Nanobody variants against holo-[acyl-carrier-protein] synthase

The starting design is a nanobody modelled against a helix, strand and adjoining loops of holo-[acyl-carrier-protein] synthase from Actinomycetota.

Target: MPVIGVGIDVADLGRFEASLARTPGLRDRLFTPAERERPIASLAARFAAKEALAKALGAPTGMAWHDAEVVSESSGRPRFELRGTVLARASELGVVSVHLSLSHDAGIASAMVVLES

Starting nanobody: QVQLVESGGGLVQAGGSLRLSCAASGLTDNIAFFAWFRRAPGKEREFVAAIYWLSGRTYYADSVKGRFTISRDHAKNTVSLQMNSLRPEDTAVYYCAALKLTSGKRIDREESWRYWGQGTRVTVSA

In silico complex, binder last:
Amino acid sequence: MPVIGVGIDVADLGRFEASLARTPGLRDRLFTPAERERPIASLAARFAAKEALAKALGAPTGMAWHDAEVVSESSGRPRFELRGTVLARASELGVVSVHLSLSHDAGIASAMVVLES
Amino acid sequence: QVQLVESGGGLVQAGGSLRLSCAASGLTDNIAFFAWFRRAPGKEREFVAAIYWLSGRTYYADSVKGRFTISRDHAKNTVSLQMNSLRPEDTAVYYCAALKLTSGKRIDREESWRYWGQGTRVTVSA
């Protein structure tokens, strides 16, 4: 199965935390109810994941933040659940598999996304 | 909750045609694909065809390319399989399936799929 998109993104934990504190409502805009009560490092990684996904999808306009939810499997492994605007874009590109990896260390959160057709 | 009901199965002579239908209910906006799988006696379910629900992009097993056509109708919430030039080897119970887009799963593997119908039997006589 060919790779048709890749994306990587990193977020500074301190700068991300400051942004959430500075802008009321930003946490709710970026994250679904299921996502938004997690620790700052986890939220920064999820933000990076959504940015990486957008890059992998070709940086389309009109994608809603809540349409790309990061969920944890029982093992703790993260994965995307896609819906609405994001799923519509994935379907246009013929995406059949989405891979996600998250990490945070040394004050940085990072995410990598790979799309296969 | 997603429910799938197949219909249209029956007995047909080799070289004939048959159209299967899958009525879907309880769909949410995170269902990405529908597929047909089939199971011949004594065998595991095998992939036949899939369709992206939103875009209509289609995927086929090599054994049915050029003979079978998968399609969908958003207004009726149905997915169909037009089967032409049928062969005795196409005899099987045919199943409709639905899938969310998730990581690490292949659409041509039955274990990737979560929502299944009960199946409709197709018999192709020589």

Numbering is sequential along each chain, and residues belong to the nanobody unless marked as the target's. CDR1 reaches target Arg83, CDR2 meets the target helix around Ser91, and CDR3 lies along the target strand at Val96 to Val98. All structures and outcomes are computed predictions, not measurements. Each trial modifies the reference, the best design so far.

1. What follows from methionine in place of Ser55, phenylalanine in place of Arg57 and glutamine in place of Ser103? Ser55 and Arg57 hydrogen-bond to the target backbone at Ser91 and Glu92, while Ser103 grazes the strand. The variant ranks lower. Gln103 gains contacts, but both helix hydrogen bonds disappear, which may outweigh that gain.

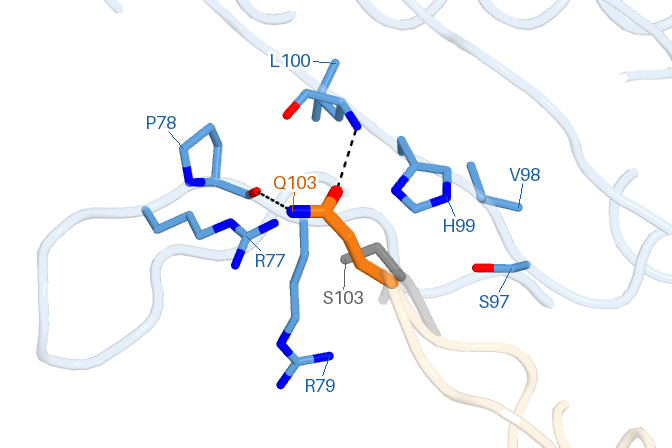
Glutamine (orange) in place of Ser103 (gray), with target residues including Arg79, Val98 and His99 in blue. Throughout, dashed lines are the polar contacts of just the one model drawn; the text follows the consensus of the predictions, so the two can differ.

2. How about asparagine in place of Tyr52, proline in place of Ser103 and aspartate in place of Arg114? Tyr52 touches target Ser91, Gly94 and Val95, while the others make little or no contact. The calculation favors this set, which becomes the reference. Asn52 hydrogen-bonds to target Ser91, and Pro103 meets target Arg79. A short polar side chain may suit the helix, though the mutations' effects are not separated here.

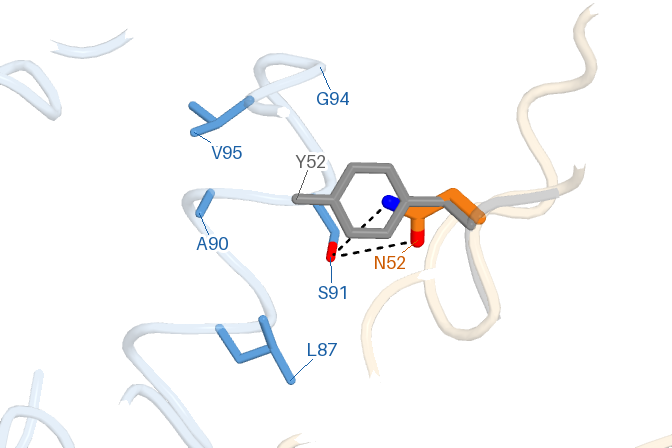
Asparagine in place of Tyr52, near target Ser91, Gly94 and Val95.

3. What does arginine in place of Lys105 do? The lysine rests against target Val96 and has a backbone hydrogen bond with target Ser97. The mutation is predicted to diminish binding. Arg105 only skims both residues, and Ile107 loses target Val96, suggesting that the broader tip fits less well despite its equal charge.

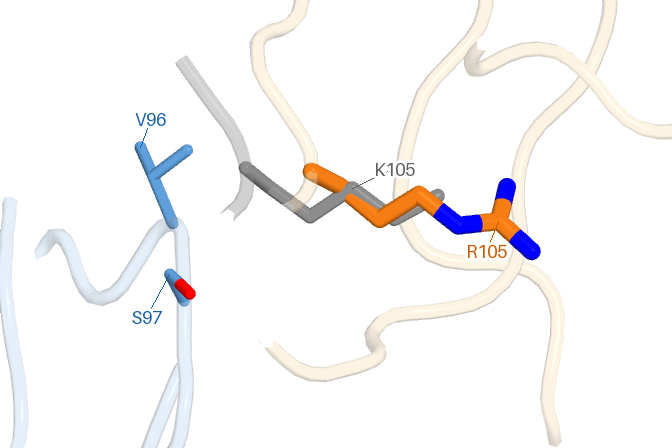
Arginine in place of Lys105, beside target Val96 and Ser97.

4. How does threonine in place of Gly104 fare? The glycine's backbone hydrogen-bonds to target Ser97. This variant ranks far lower. That bond is lost, along with contacts from Thr102 and Arg106, probably because the loop needs glycine's small size or backbone flexibility.

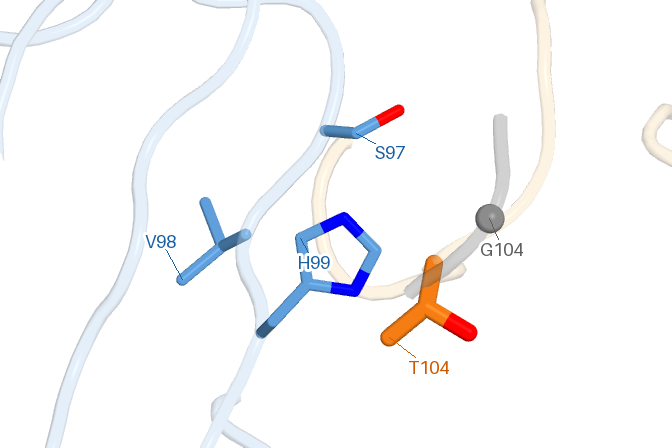
Threonine in place of Gly104, near target Ser97, Val98 and His99.

5. What happens with tyrosine in place of Leu54 and phenylalanine in place of Leu101? Leu54 covers target Leu87, Ala88 and Ser91, and Leu101 nestles among target Leu87, Val95, Val96 and Val98. The pair is strongly disfavored. Both rings keep those partners and Phe101 reaches others, but Lys105 loses its hydrogen bond. Added bulk may disturb the surrounding fit.

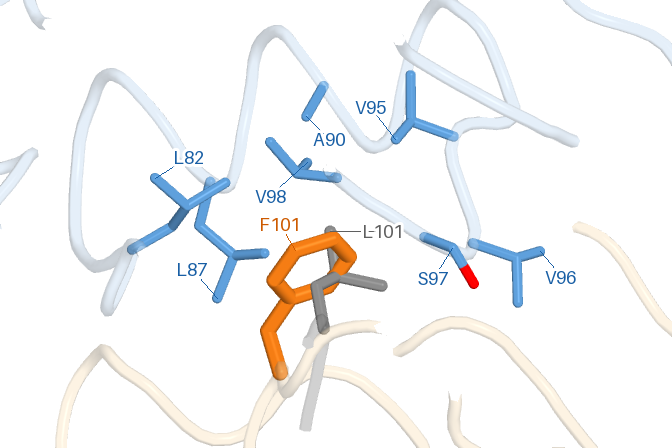
Phenylalanine in place of Leu101, among target Leu82, Leu87, Val95 and Val98.

6. What comes of restoring serine in place of Pro103, which leans on target Arg79? The mutation is predicted to be harmless but no improvement, so proline stays. Serine touches the same arginine, suggesting that proline does not account for the gain in trial 2.

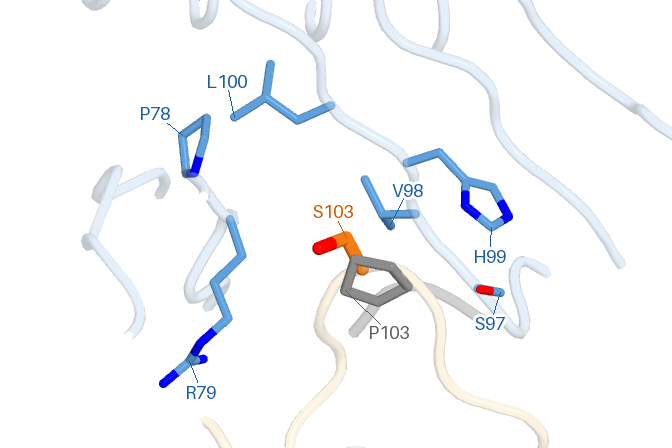
Serine in place of Pro103, near target Arg79 and His99.

7. How does the design respond to glutamate in place of Asp29 and lysine in place of Gly104? Asp29 forms a salt bridge with target Arg83, and Gly104 bonds to target Ser97. Predicted binding falls sharply, and the nanobody cannot be placed reliably. Losing glycine is a plausible cause given trial 4, though glutamate may contribute.

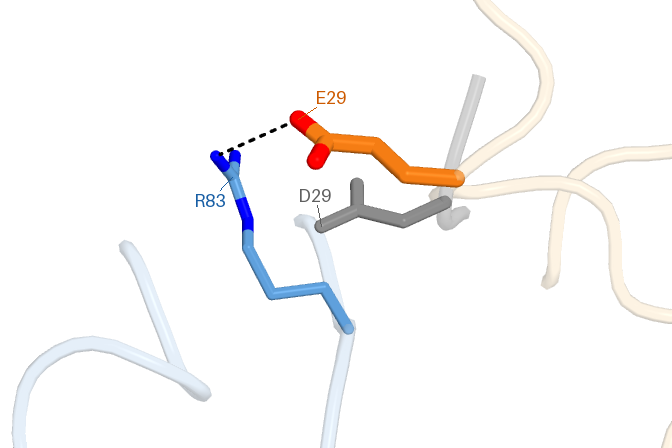
Glutamate in place of Asp29, with target Arg83.

8. What about tryptophan in place of Asp29, asparagine in place of Leu54 and leucine in place of Arg57? Asp29 pairs with target Arg83, Leu54 covers the helix, and Arg57 brushes target Leu93 and Gly94. The calculation strongly disfavors the set. Its placement is uncertain, so the loss of a charge pair and a nonpolar contact is only a possible explanation.

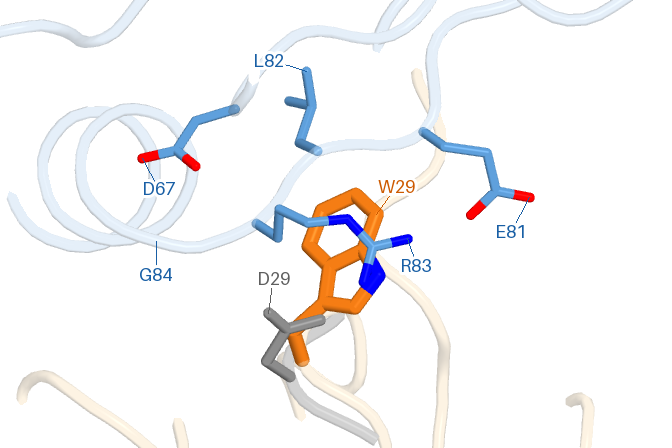
Tryptophan in place of Asp29, overlaid on the reference pose near target Arg83 and Gly84.

9. Where does serine in place of Thr102 rank? The threonine touches target Arg79 and has a backbone hydrogen bond with target Ser97. The variant ranks higher and becomes the reference. Ser102, smaller by a methyl group, makes only faint contact, and Lys105 loses its hydrogen bond. The contacts do not explain the gain.

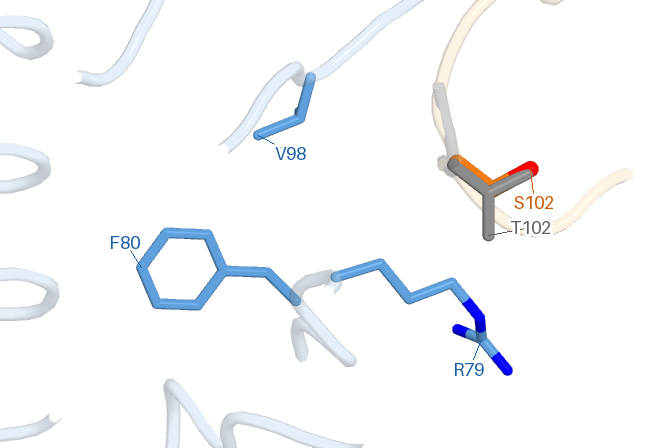
Serine in place of Thr102, near target Arg79, Phe80 and Val98.

10. What results from isoleucine in place of Asp29 and leucine in place of Lys105? Asp29 holds target Arg83, while Lys105 now only grazes the strand. The pair is predicted to be very harmful, leaving no dependable placement. Isoleucine cannot form the salt bridge, which may be part of the cause.

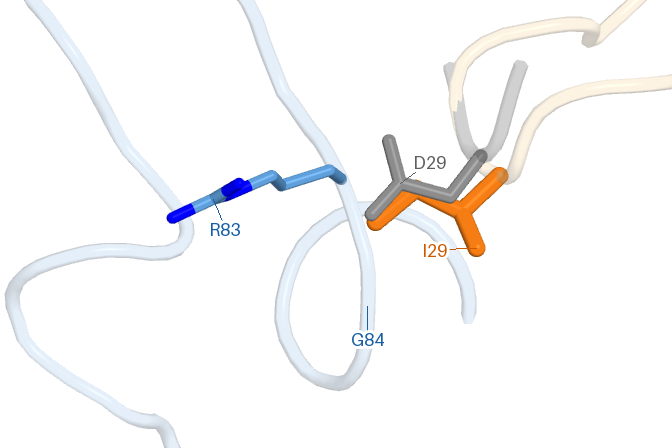
Isoleucine in place of Asp29, beside target Arg83 and Gly84.

11. How do tyrosine in place of Gly104 and histidine in place of Lys105 fare? Gly104 bonds to target Ser97, which Lys105 scarcely reaches. The variant ranks far lower. Tyr104 bonds to target Glu73 instead, and His105 has no lasting contact, consistent with this part of the loop leaving the strand.

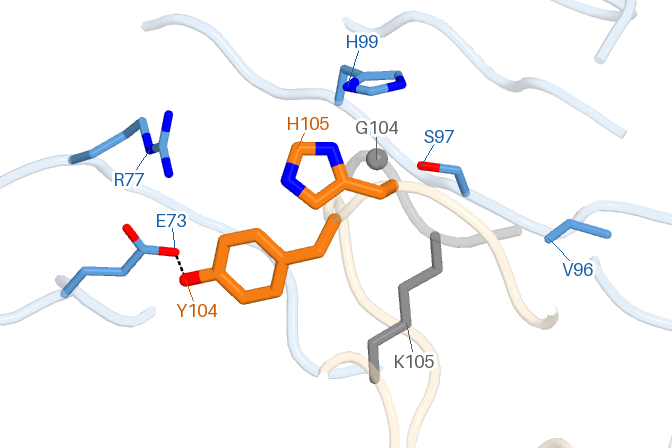
Tyrosine in place of Gly104 and histidine in place of Lys105, with target Glu73, Val96 and Ser97.

12. What is the effect of tyrosine in place of Phe33 and alanine in place of Lys105? Phe33 rests on target Val96, which Lys105 only brushes. The pair is predicted to boost binding and becomes the reference. Tyr33 adds a hydrogen bond to the backbone of target Val95, Ala105 meets target Val96, and Ser102 pairs backbones with target Val98. The added hydroxyl and smaller side chain may together improve the fit.

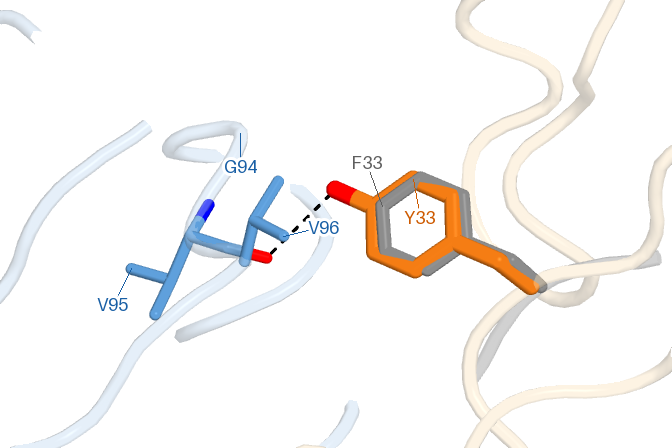
Tyrosine in place of Phe33, beside target Gly94, Val95 and Val96.

13. What follows from threonine in place of Tyr33, glycine in place of Leu54 and valine in place of Ser55? Tyr33 engages target Val95 and Val96, and the others touch the helix. The set is heavily disfavored. No reliable arrangement emerges, perhaps because too much nonpolar surface is removed.

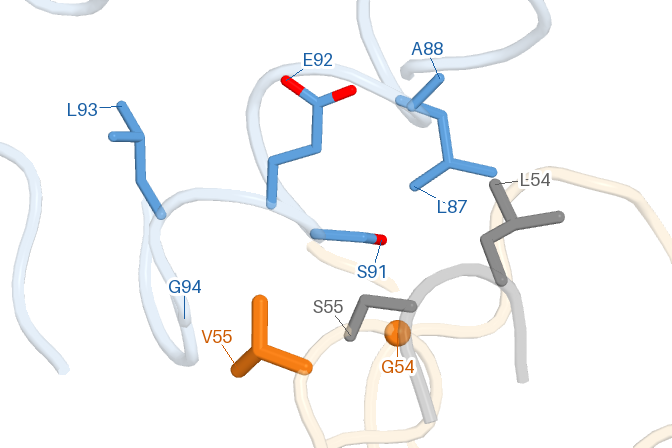
Valine in place of Ser55 and glycine in place of Leu54, near target Leu87, Ala88 and Ser91.

14. How about serine in place of Pro103 and arginine in place of Ala105? The old residues touch target Arg79 and Val96, respectively. The variant ranks lower. Both new residues form backbone hydrogen bonds with the strand, so contacts do not explain the drop, though trials 3 and 6 point toward arginine.

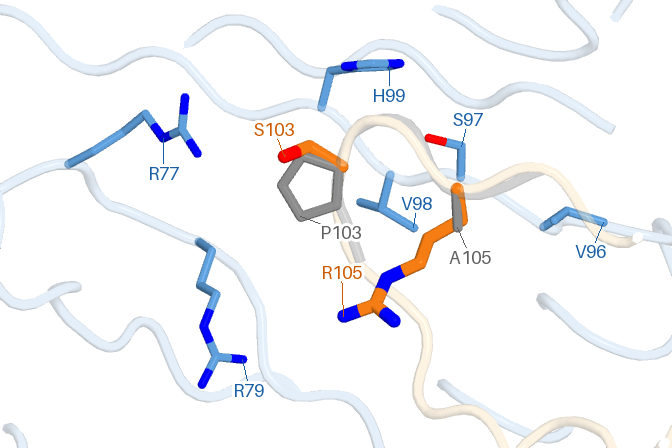
Serine in place of Pro103 and arginine in place of Ala105, along target Val96 to His99.

15. What happens with tyrosine in place of Asp29, phenylalanine in place of Ser102 and isoleucine in place of Arg106? Asp29 pairs with target Arg83, Ser102 bonds to target Ser97 and Val98, and Arg106 skims target Val96. Predicted binding is greatly diminished, and the placement is unresolved. A lost salt bridge and crowding at the strand could both contribute.

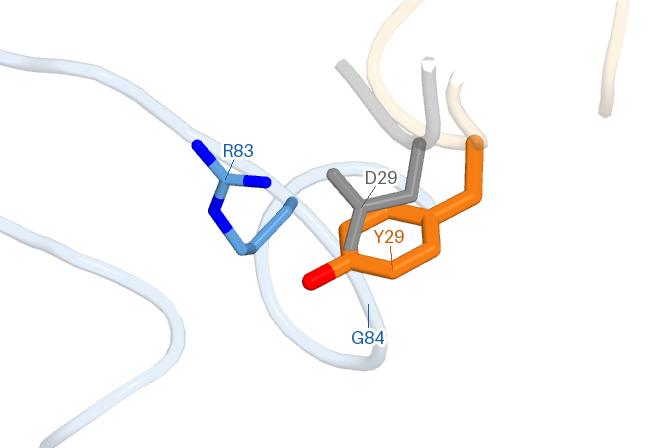
Tyrosine in place of Asp29, overlaid on the reference pose near target Arg83 and Gly84.

16. What does aspartate in place of Tyr33 do? The tyrosine lies against target Val95 and Val96 and bonds to the backbone there. The mutation is predicted to be very harmful, with no trustworthy placement. A short, charged side chain probably suits these nonpolar valines poorly.

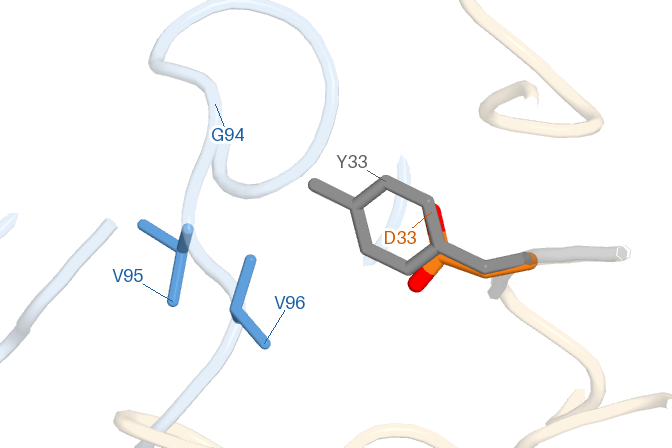
Aspartate in place of Tyr33, overlaid on the reference pose near target Val95 and Val96.

The best design comes from trial 12 and ranks far above the start, with a confidently predicted interface. It carries Tyr33, Asn52, Ser102, Pro103, Ala105 and Asp114.

Final nanobody: QVQLVESGGGLVQAGGSLRLSCAASGLTDNIAYFAWFRRAPGKEREFVAAINWLSGRTYYADSVKGRFTISRDHAKNTVSLQMNSLRPEDTAVYYCAALKLSPGARIDREESWDYWGQGTRVTVSA

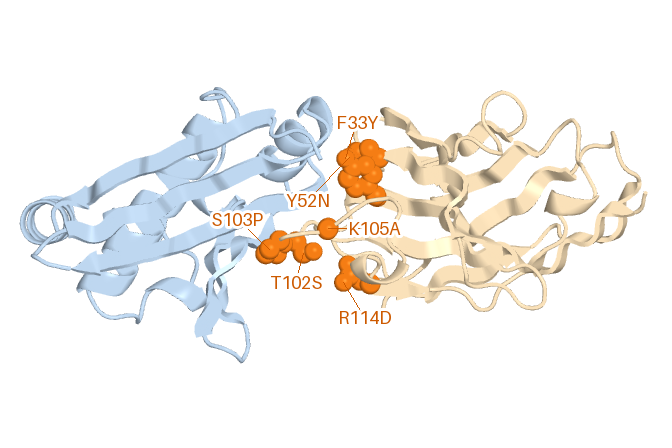
The final complex, with the target pale blue, the nanobody pale orange and side chains that differ from the start as orange spheres.

Against this target, the predictions favor leucines at 54 and 101 over the nonpolar patch around target Leu87, and tyrosine at 33 against target Val95 and Val96. Around this core, the best-ranked design has Asp29 paired with target Arg83, and polar Asn52, Ser55 and Arg57 along the helix. Beside the target strand, small residues are favored: serine at 102, alanine at 105 and especially glycine at 104, while 103 accepts proline or serine.

The calculation disfavors aspartate at 33, arginine at 105 and every variant tried with a side chain at 104. Replacing Asp29 or either leucine also looks risky, although that evidence comes only from combined mutations.